# Minibinder mutations at the interface with a YgiT-type zinc finger protein

The target is a YgiT-type zinc finger protein from an Anaerolineales bacterium.

Target sequence: MKDERDICPTCGSEMTDKIIDYSDWNDGHLLVVRDVPVRECQAGGHRFFSARVARALERLFELDRQRKLEPIETMEVPVVKLELVA

Starting binder sequence: MKKKLVTFYMYKDGFEFDEEELKELSESPDEEYLKVAKILKEGEKNKLTGKEVFSKILDVAEEYDAYVEIEKNGKIDIIFPESN

The two are predicted to dock like this:
Amino acid sequence: MKDERDICPTCGSEMTDKIIDYSDWNDGHLLVVRDVPVRECQAGGHRFFSARVARALERLFELDRQRKLEPIETMEVPVVKLELVA
Amino acid sequence: MKKKLVTFYMYKDGFEFDEEELKELSESPDEEYLKVAKILKEGEKNKLTGKEVFSKILDVAEEYDAYVEIEKNGKIDIIFPESN
């Protein structure tokens, strides 16, 4: 339990293992990757990937840019415009 | 020496790093830092893409069981475990 990897290198709070949905814009659209293991700090929400996970994510984003990625599902995402009234 | 942190910025077809950080990495007694410094220097000299450099750095990160933080502005931090 006192592994150096249990302490966030950024903020010093405790790290825990989490499984998250990782999403980012990729070549003009949103890509969501499910079931991504991360280490997340409790205080700041900083998220760290292992090198293997980081490589896997990069591979998926590259396949998506090449239009070679077969999605397991799609999601409806509302898109709105900011309206400034004042 | 304590945080064993390497930072660089990856862009669509290039990358950037702090020259002072590179100098510090190149003078480090730690093998993982020296390996990353070599990759960055050679990548710049050979005009590798950010993707090519990142892939090579991930090889080092995997070898030394490092963590990776990726930010949306292209900033990439490699955090190597402390040996002591």

All structures and binding outcomes here are computed predictions, not measurements.

## Strand 3 and helix 3

In trial 1, the binder mutation Y67A gives a predicted interface likely worse than that of the parent sequence (the best design so far), and it is not kept. Y67, on strand 3, rests against target R5, R39 and F48. With alanine, the binder cannot be placed reliably, which suggests that this site needs a larger side chain.

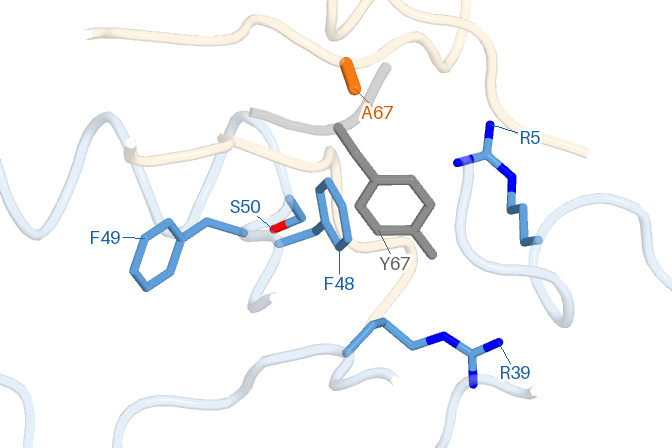
Y67A, laid onto the earlier design's pose near target R5, R39 and F48, with the old side chain gray, the new one orange and target residues blue. In every panel, a dashed line is a polar contact in that particular model; some don't hold up in repeat predictions, and the text doesn't count them.

Engineered into the parent sequence in trial 2, L58A and A66G greatly loosen predicted binding. Binder L58, on helix 3, lies against target A54 and R55, while loop residue A66 only grazes the target. No dependable binding position emerges. Lost hydrophobic packing, a more flexible loop or both may be responsible.

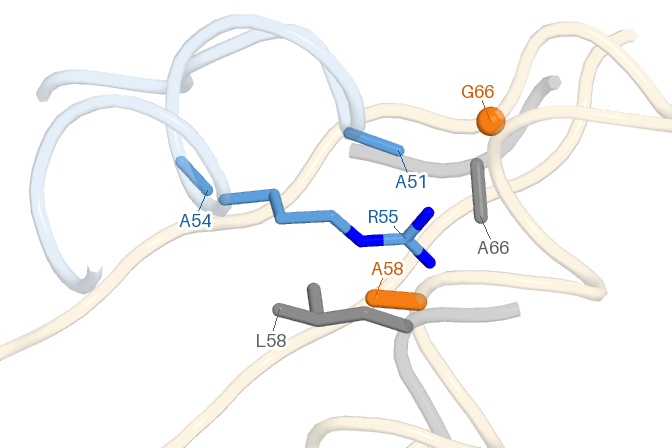
L58A and A66G, with target A51, A54 and R55.

In trial 3, F54Y is a predicted improvement and joins the parent sequence. On helix 3, F54 has no consistent target contact, whereas tyrosine meets target E58. Its hydroxyl plausibly makes the ring a better neighbor for an acidic side chain. Binder Y67 also gains packing with target M15, and binder V68 with target F49.

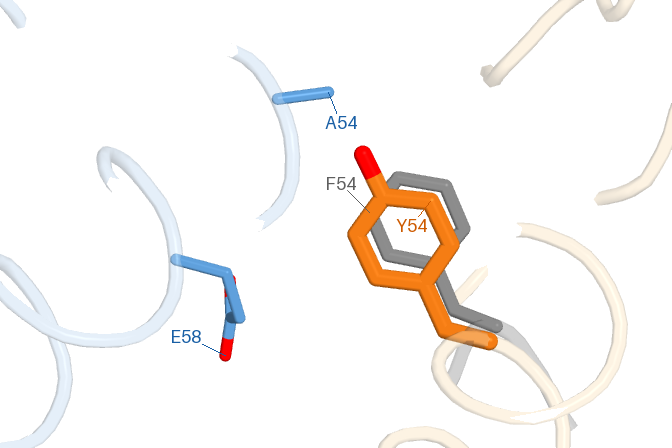
F54Y, with target A54 and E58.

## Strands 3 and 4 and their flanking loops

With I79Q and S83H in trial 4, predicted binding is about unchanged, so the parent sequence stands. On strand 4, I79 touches target P9 and F48, and glutamine keeps only P9. Binder position 83 has no steady contact either way. Elsewhere, binder L5 gains target P9 and binder E62 gains a salt bridge to target R55, perhaps offsetting the losses.

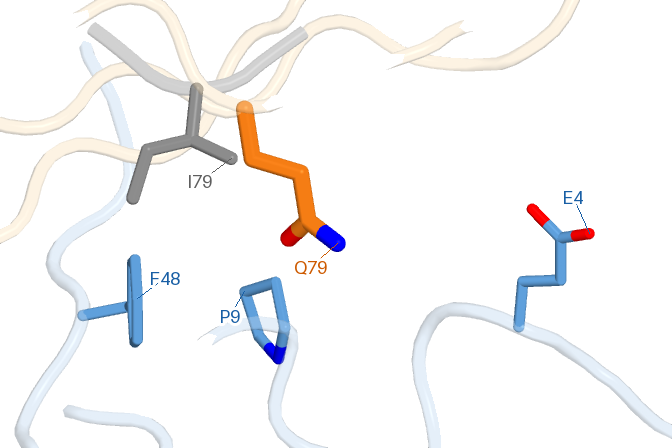
I79Q, with target E4, P9 and F48.

D65Y and E69M, applied in trial 5, yield a binder predicted to be looser. Methionine on strand 3 keeps target F48 and adds H46, but tyrosine loses the backbone hydrogen bond that loop residue D65 makes to target R5. Binder Y67 also lets go of target R5 and M15. These losses may outweigh the added packing.

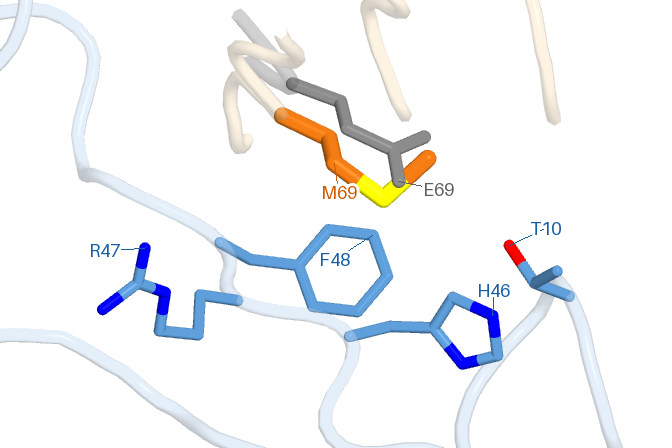
E69M, with target T10, H46, R47 and F48.

In trial 6, the P81K variant's modelled grip is about as tight as before, and it is not adopted. On strand 4, proline skims target E4 and R5, while lysine settles against R5. Binder D65 loses its hydrogen bond to that same arginine, so the changes may cancel.

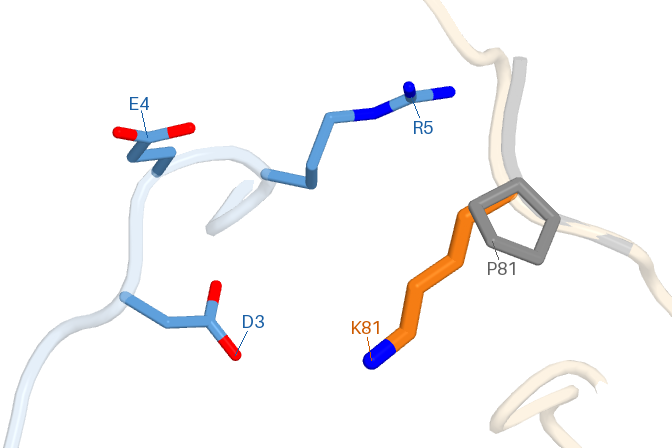
P81K, with target D3, E4 and R5.

The predicted interface for D65L and K72H, in trial 7, is likely far worse than that of the parent sequence. Both replace loop residues that make hydrogen bonds: D65 to target R5, and K72 to the backbone of target S23. K72 also leans on target D24. The variant docks too uncertainly to show which replacement matters more.

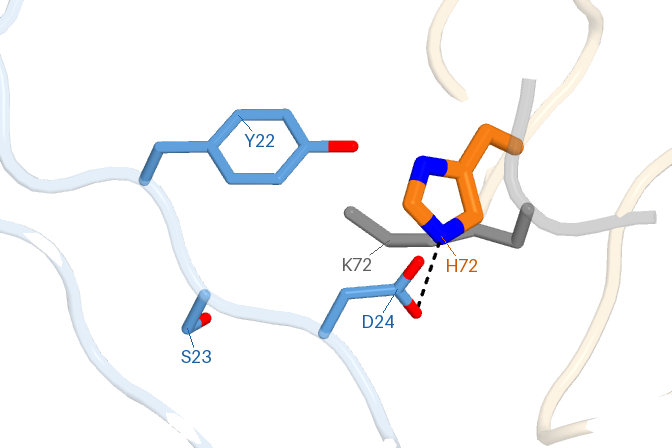
K72H, with target Y22, S23 and D24.

Introduced together in trial 8, M1I, S55Y, V68N and K72Q sharply loosen predicted binding, leaving no reliable complex. Binder M1 has no steady contact, but S55 hydrogen-bonds to target R55 and K72 to target S23. Binder V68 pairs backbone to backbone with target F49 and packs against target F49 and A54. Asparagine is polar and less suited to a strand than valine, which is one possible cause among several.

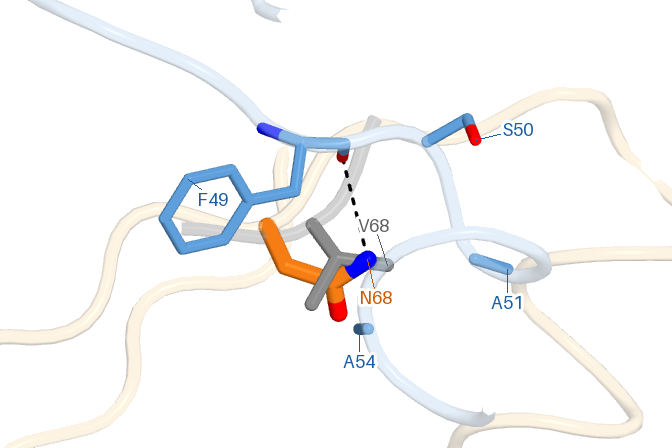
V68N, with target F49, S50, A51 and A54.

In trial 9, K72N with N84K is a predicted setback. The shorter asparagine loses the hydrogen bond to target S23 and scarcely reaches target D24. The binder's last residue has no steady contact in either form, so lost reach at position 72 is the likelier explanation, though it is not tested alone.

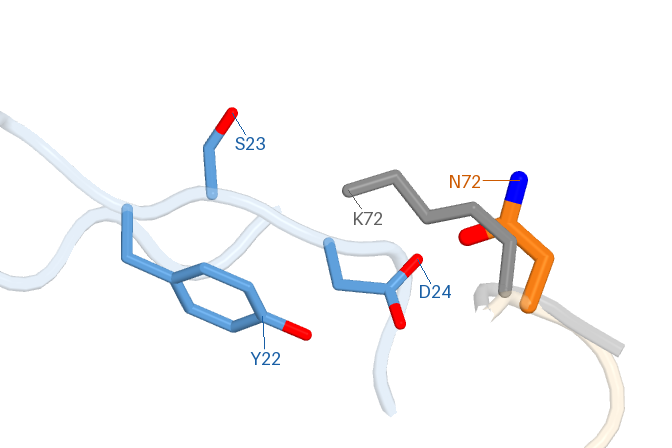
K72N, with target Y22, S23 and D24.

## Helix 3 and the strand face

With M1F, K3P, Y54L and E69Q in trial 10, predicted binding deteriorates greatly. Binder L54 still meets target E58, Q69 still meets target F48, and position 1 stays unengaged. However, binder S55 loses its backbone hydrogen bond to target R55, and V68 loses its packing with target F49. Proline gives up a faint contact with target P9 and, lacking a backbone NH, could disturb strand 1. No single mutation can be blamed.

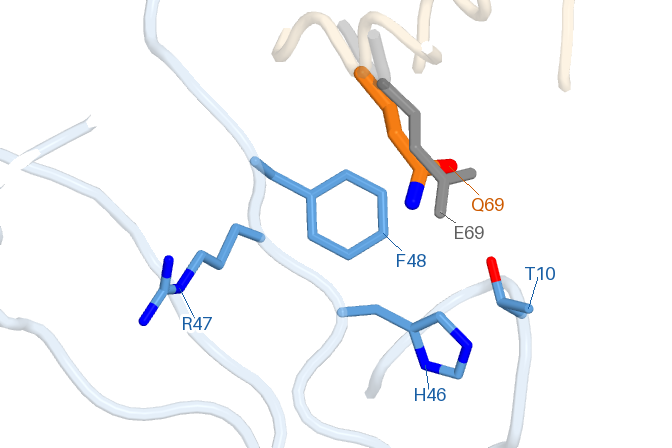
E69Q, with target T10, H46, R47 and F48.

K51R, Y67M, I79A and P81K, applied in trial 11, yield a binder predicted to be tighter, and all four enter the parent sequence. M67 gives up tyrosine's contacts with target R5 but covers target P9, M15 and F48, a nonpolar patch that plausibly suits a flexible hydrophobic chain. Binder A79 keeps target P9 and loses F48. Elsewhere, binder L5 gains target P9, while binder E62 moves from target R52 to A51 and forms a salt bridge with R55.

Other changes look unfavorable. Binder R51 trades a salt bridge with target E62 for contact with the like-charged target R65, and binder K81 lies against target R5, also positive. The gain can be assigned only to the combination.

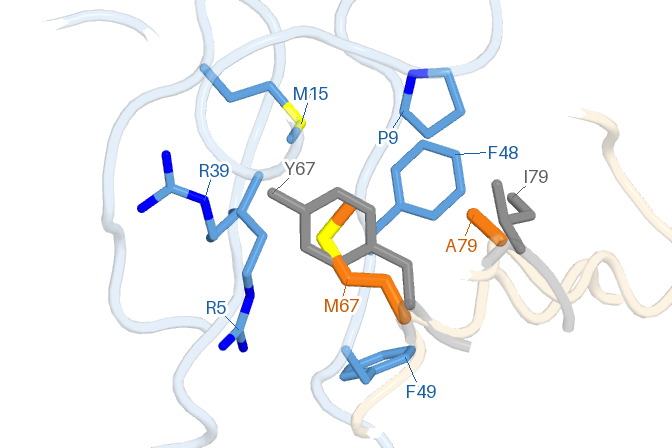
Y67M and I79A, with target R5, P9, M15 and F48.

In trial 12, the modelled grip of the variant with A66V and V68T is far looser than before. Binder A66 and V68 make backbone hydrogen bonds with target A51 and F49, respectively, and the variant has no trustworthy docked position. Valine's branching may crowd this close pairing, while threonine may put a hydroxyl where target A54 favors a nonpolar neighbor.

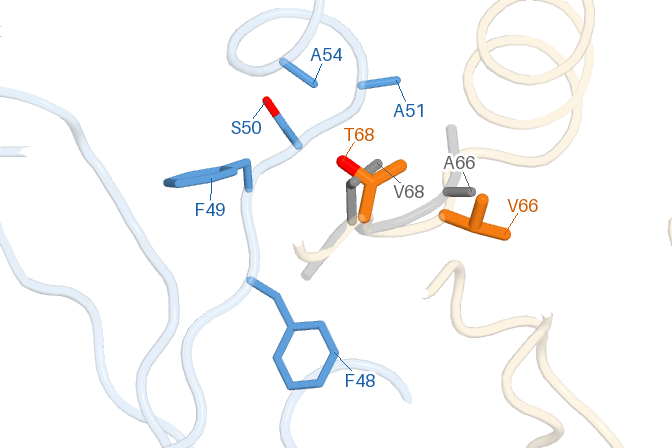
V68T and A66V, with target F49, A51 and A54.

The predicted interface for M67Y, E69F, K81T and E82I, in trial 13, is likely far worse than that of the parent sequence. The restored tyrosine leaves target P9 and M15 and lies along R5, F48, F49 and S50. Binder F69 retains target F48. Binder positions 81 and 82 keep only glancing contacts, losing a backbone hydrogen bond to target E4. Poorer coverage of the nonpolar patch may contribute, but the effects cannot be separated.

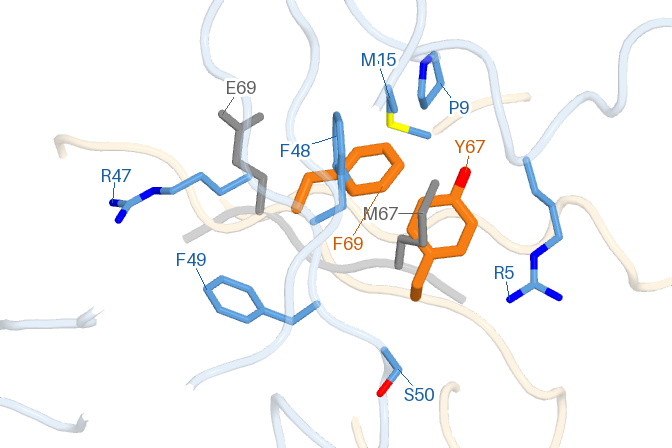
M67Y and E69F, with target R5, P9, M15 and F48.

## Strand 1, helix 3 and strand 3

Engineered into the parent sequence in trial 14, K3Y roughly preserves predicted binding and is not retained. On strand 1, lysine has no steady partner, whereas tyrosine rests on target P9, a common pairing of aromatic ring and proline. Binder E82 meanwhile loses its contacts with target E4, possibly balancing the gain.

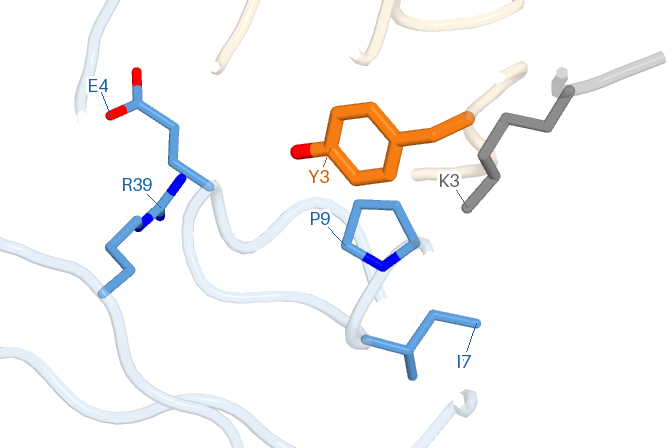
K3Y, with target E4, I7, P9 and R39.

In trial 15, D59Q with A66I is a large predicted setback. Neutral glutamine on helix 3 cannot keep aspartate's salt bridge to target R55, and binder S55 loses its hydrogen bonds to that arginine too. Isoleucine loses the backbone bond to target A51, perhaps because its bulk holds the loop away. New contacts, including a salt bridge from binder R51 to target E58, do not appear to compensate.

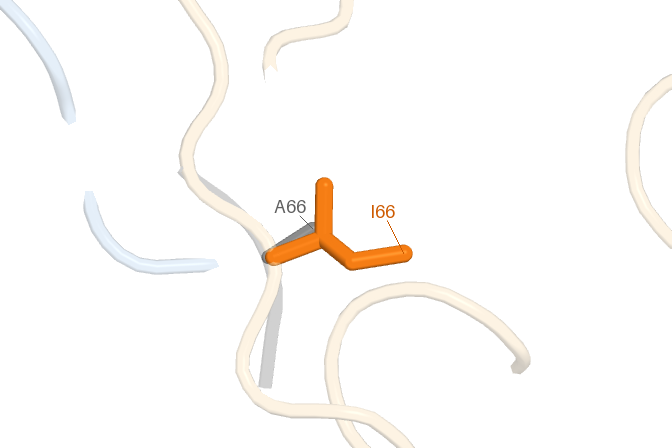
Close-up of the binder mutation A66I.

With I70R in trial 16, predicted binding stays about the same, and the parent sequence is kept. Arginine preserves this strand 3 position's packing with target F49 and adds a hydrogen bond to target Y22 and salt bridges to target D24 and E58. The cost of immobilizing a long, charged side chain and stripping its water may offset these bonds.

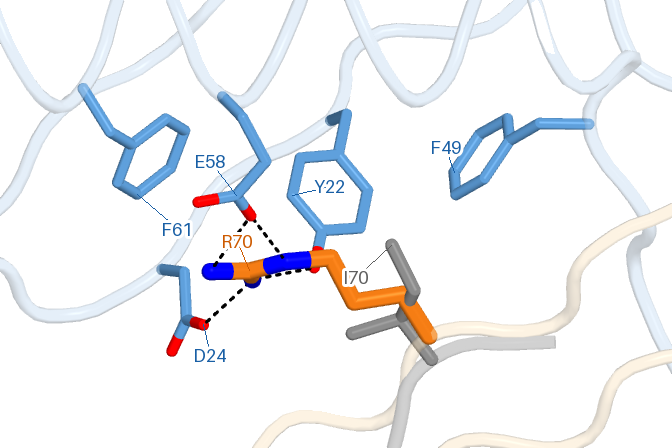
I70R, with target Y22, D24, F49 and E58.

L5E and L58A, applied in trial 17, yield a binder predicted to be much looser, with no well-defined placement. One mutation puts a charge where binder L5 meets target P9, and the other trims the leucine lying against target A54 and R55. The result echoes trial 2 and suggests that L58 matters, although L58A is never tested alone.

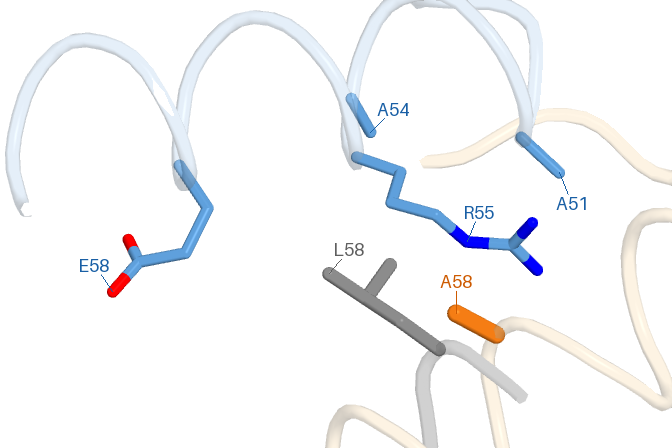
L58A, with target A51, A54, R55 and E58.

In trial 18, the E69Y variant's modelled grip is far looser than before. Tyrosine keeps glutamate's contact with target F48 and adds H46, and binder V68 gains target A51, so the contacts do not explain the decline. Because the mutation stands alone, it raises the possibility that replacing E69 also hurts in trials 5, 10 and 13.

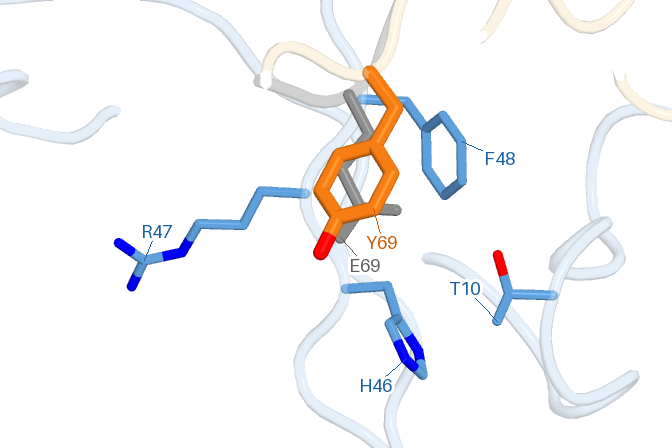
E69Y, with target T10, H46, R47 and F48.

The predicted interface for K3Y and E62V, in trial 19, is likely better than that of the parent sequence, and both mutations are kept. On helix 3, valine gives up the salt bridge to target R55 but holds target A51 and adds R52, plausibly fitting their nonpolar portions. Binder Y3, unlike lysine, touches target D6 and P9 and hydrogen-bonds to D6, while binder E82 again releases target E4. Since K3Y alone is neutral in the same parent sequence, the gain seems to need E62V, either by itself or together with Y3.

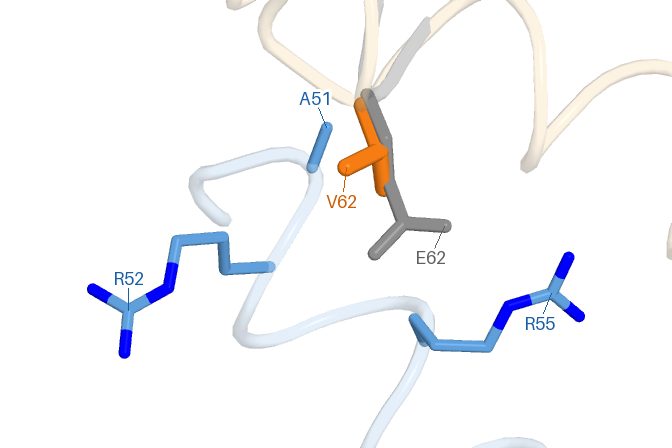
E62V, with target A51, R52 and R55.

## The whole interface

The best design comes from trial 19 and carries K3Y, K51R, F54Y, E62V, Y67M, I79A and P81K. It is predicted to bind far better than the starting design, with a confidently modelled interface.

Final binder sequence: MKYKLVTFYMYKDGFEFDEEELKELSESPDEEYLKVAKILKEGEKNKLTGREVYSKILDVAVEYDAMVEIEKNGKIDIAFKESN

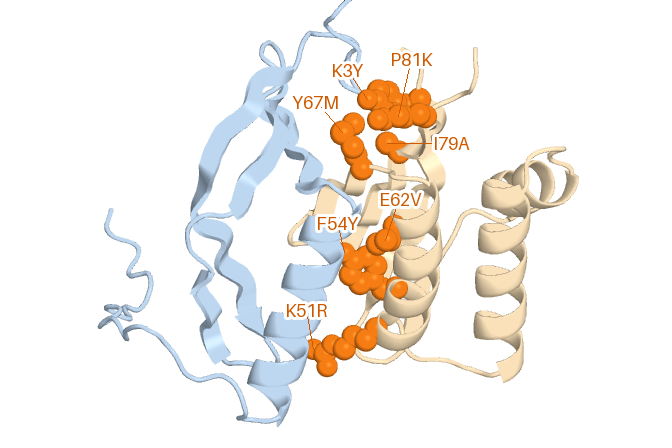
The final complex, with the target pale blue, the binder pale orange and side chains that differ from the start as orange spheres.

The predictions favor a binder that pairs its backbone with target F49 and A51, using nonpolar V68 and small A66. Next to that pairing, they favor a sizeable hydrophobic residue at binder position 67, with methionine covering target P9, M15 and F48. Binder Y3, L5 and A79 add packing around target P9. Binder position 69 fares best as glutamate and 72 as lysine, which reaches the backbone of target S23, while 70 accepts isoleucine or arginine.

On helix 3, the favored pattern is hydrophobic L58 and V62 against the target helix at A51 to R55, polar S55 and acidic D59 holding target R55, and Y54 beside target E58.

The clearest mutations to avoid are Y67A and E69Y, each unfavorable alone. Evidence from combinations also argues against shrinking binder L58, putting glycine or a branched residue at 66, making 68 polar, neutralizing D59, or replacing D65 or K72. Extra contacts alone do not ensure tighter predicted binding.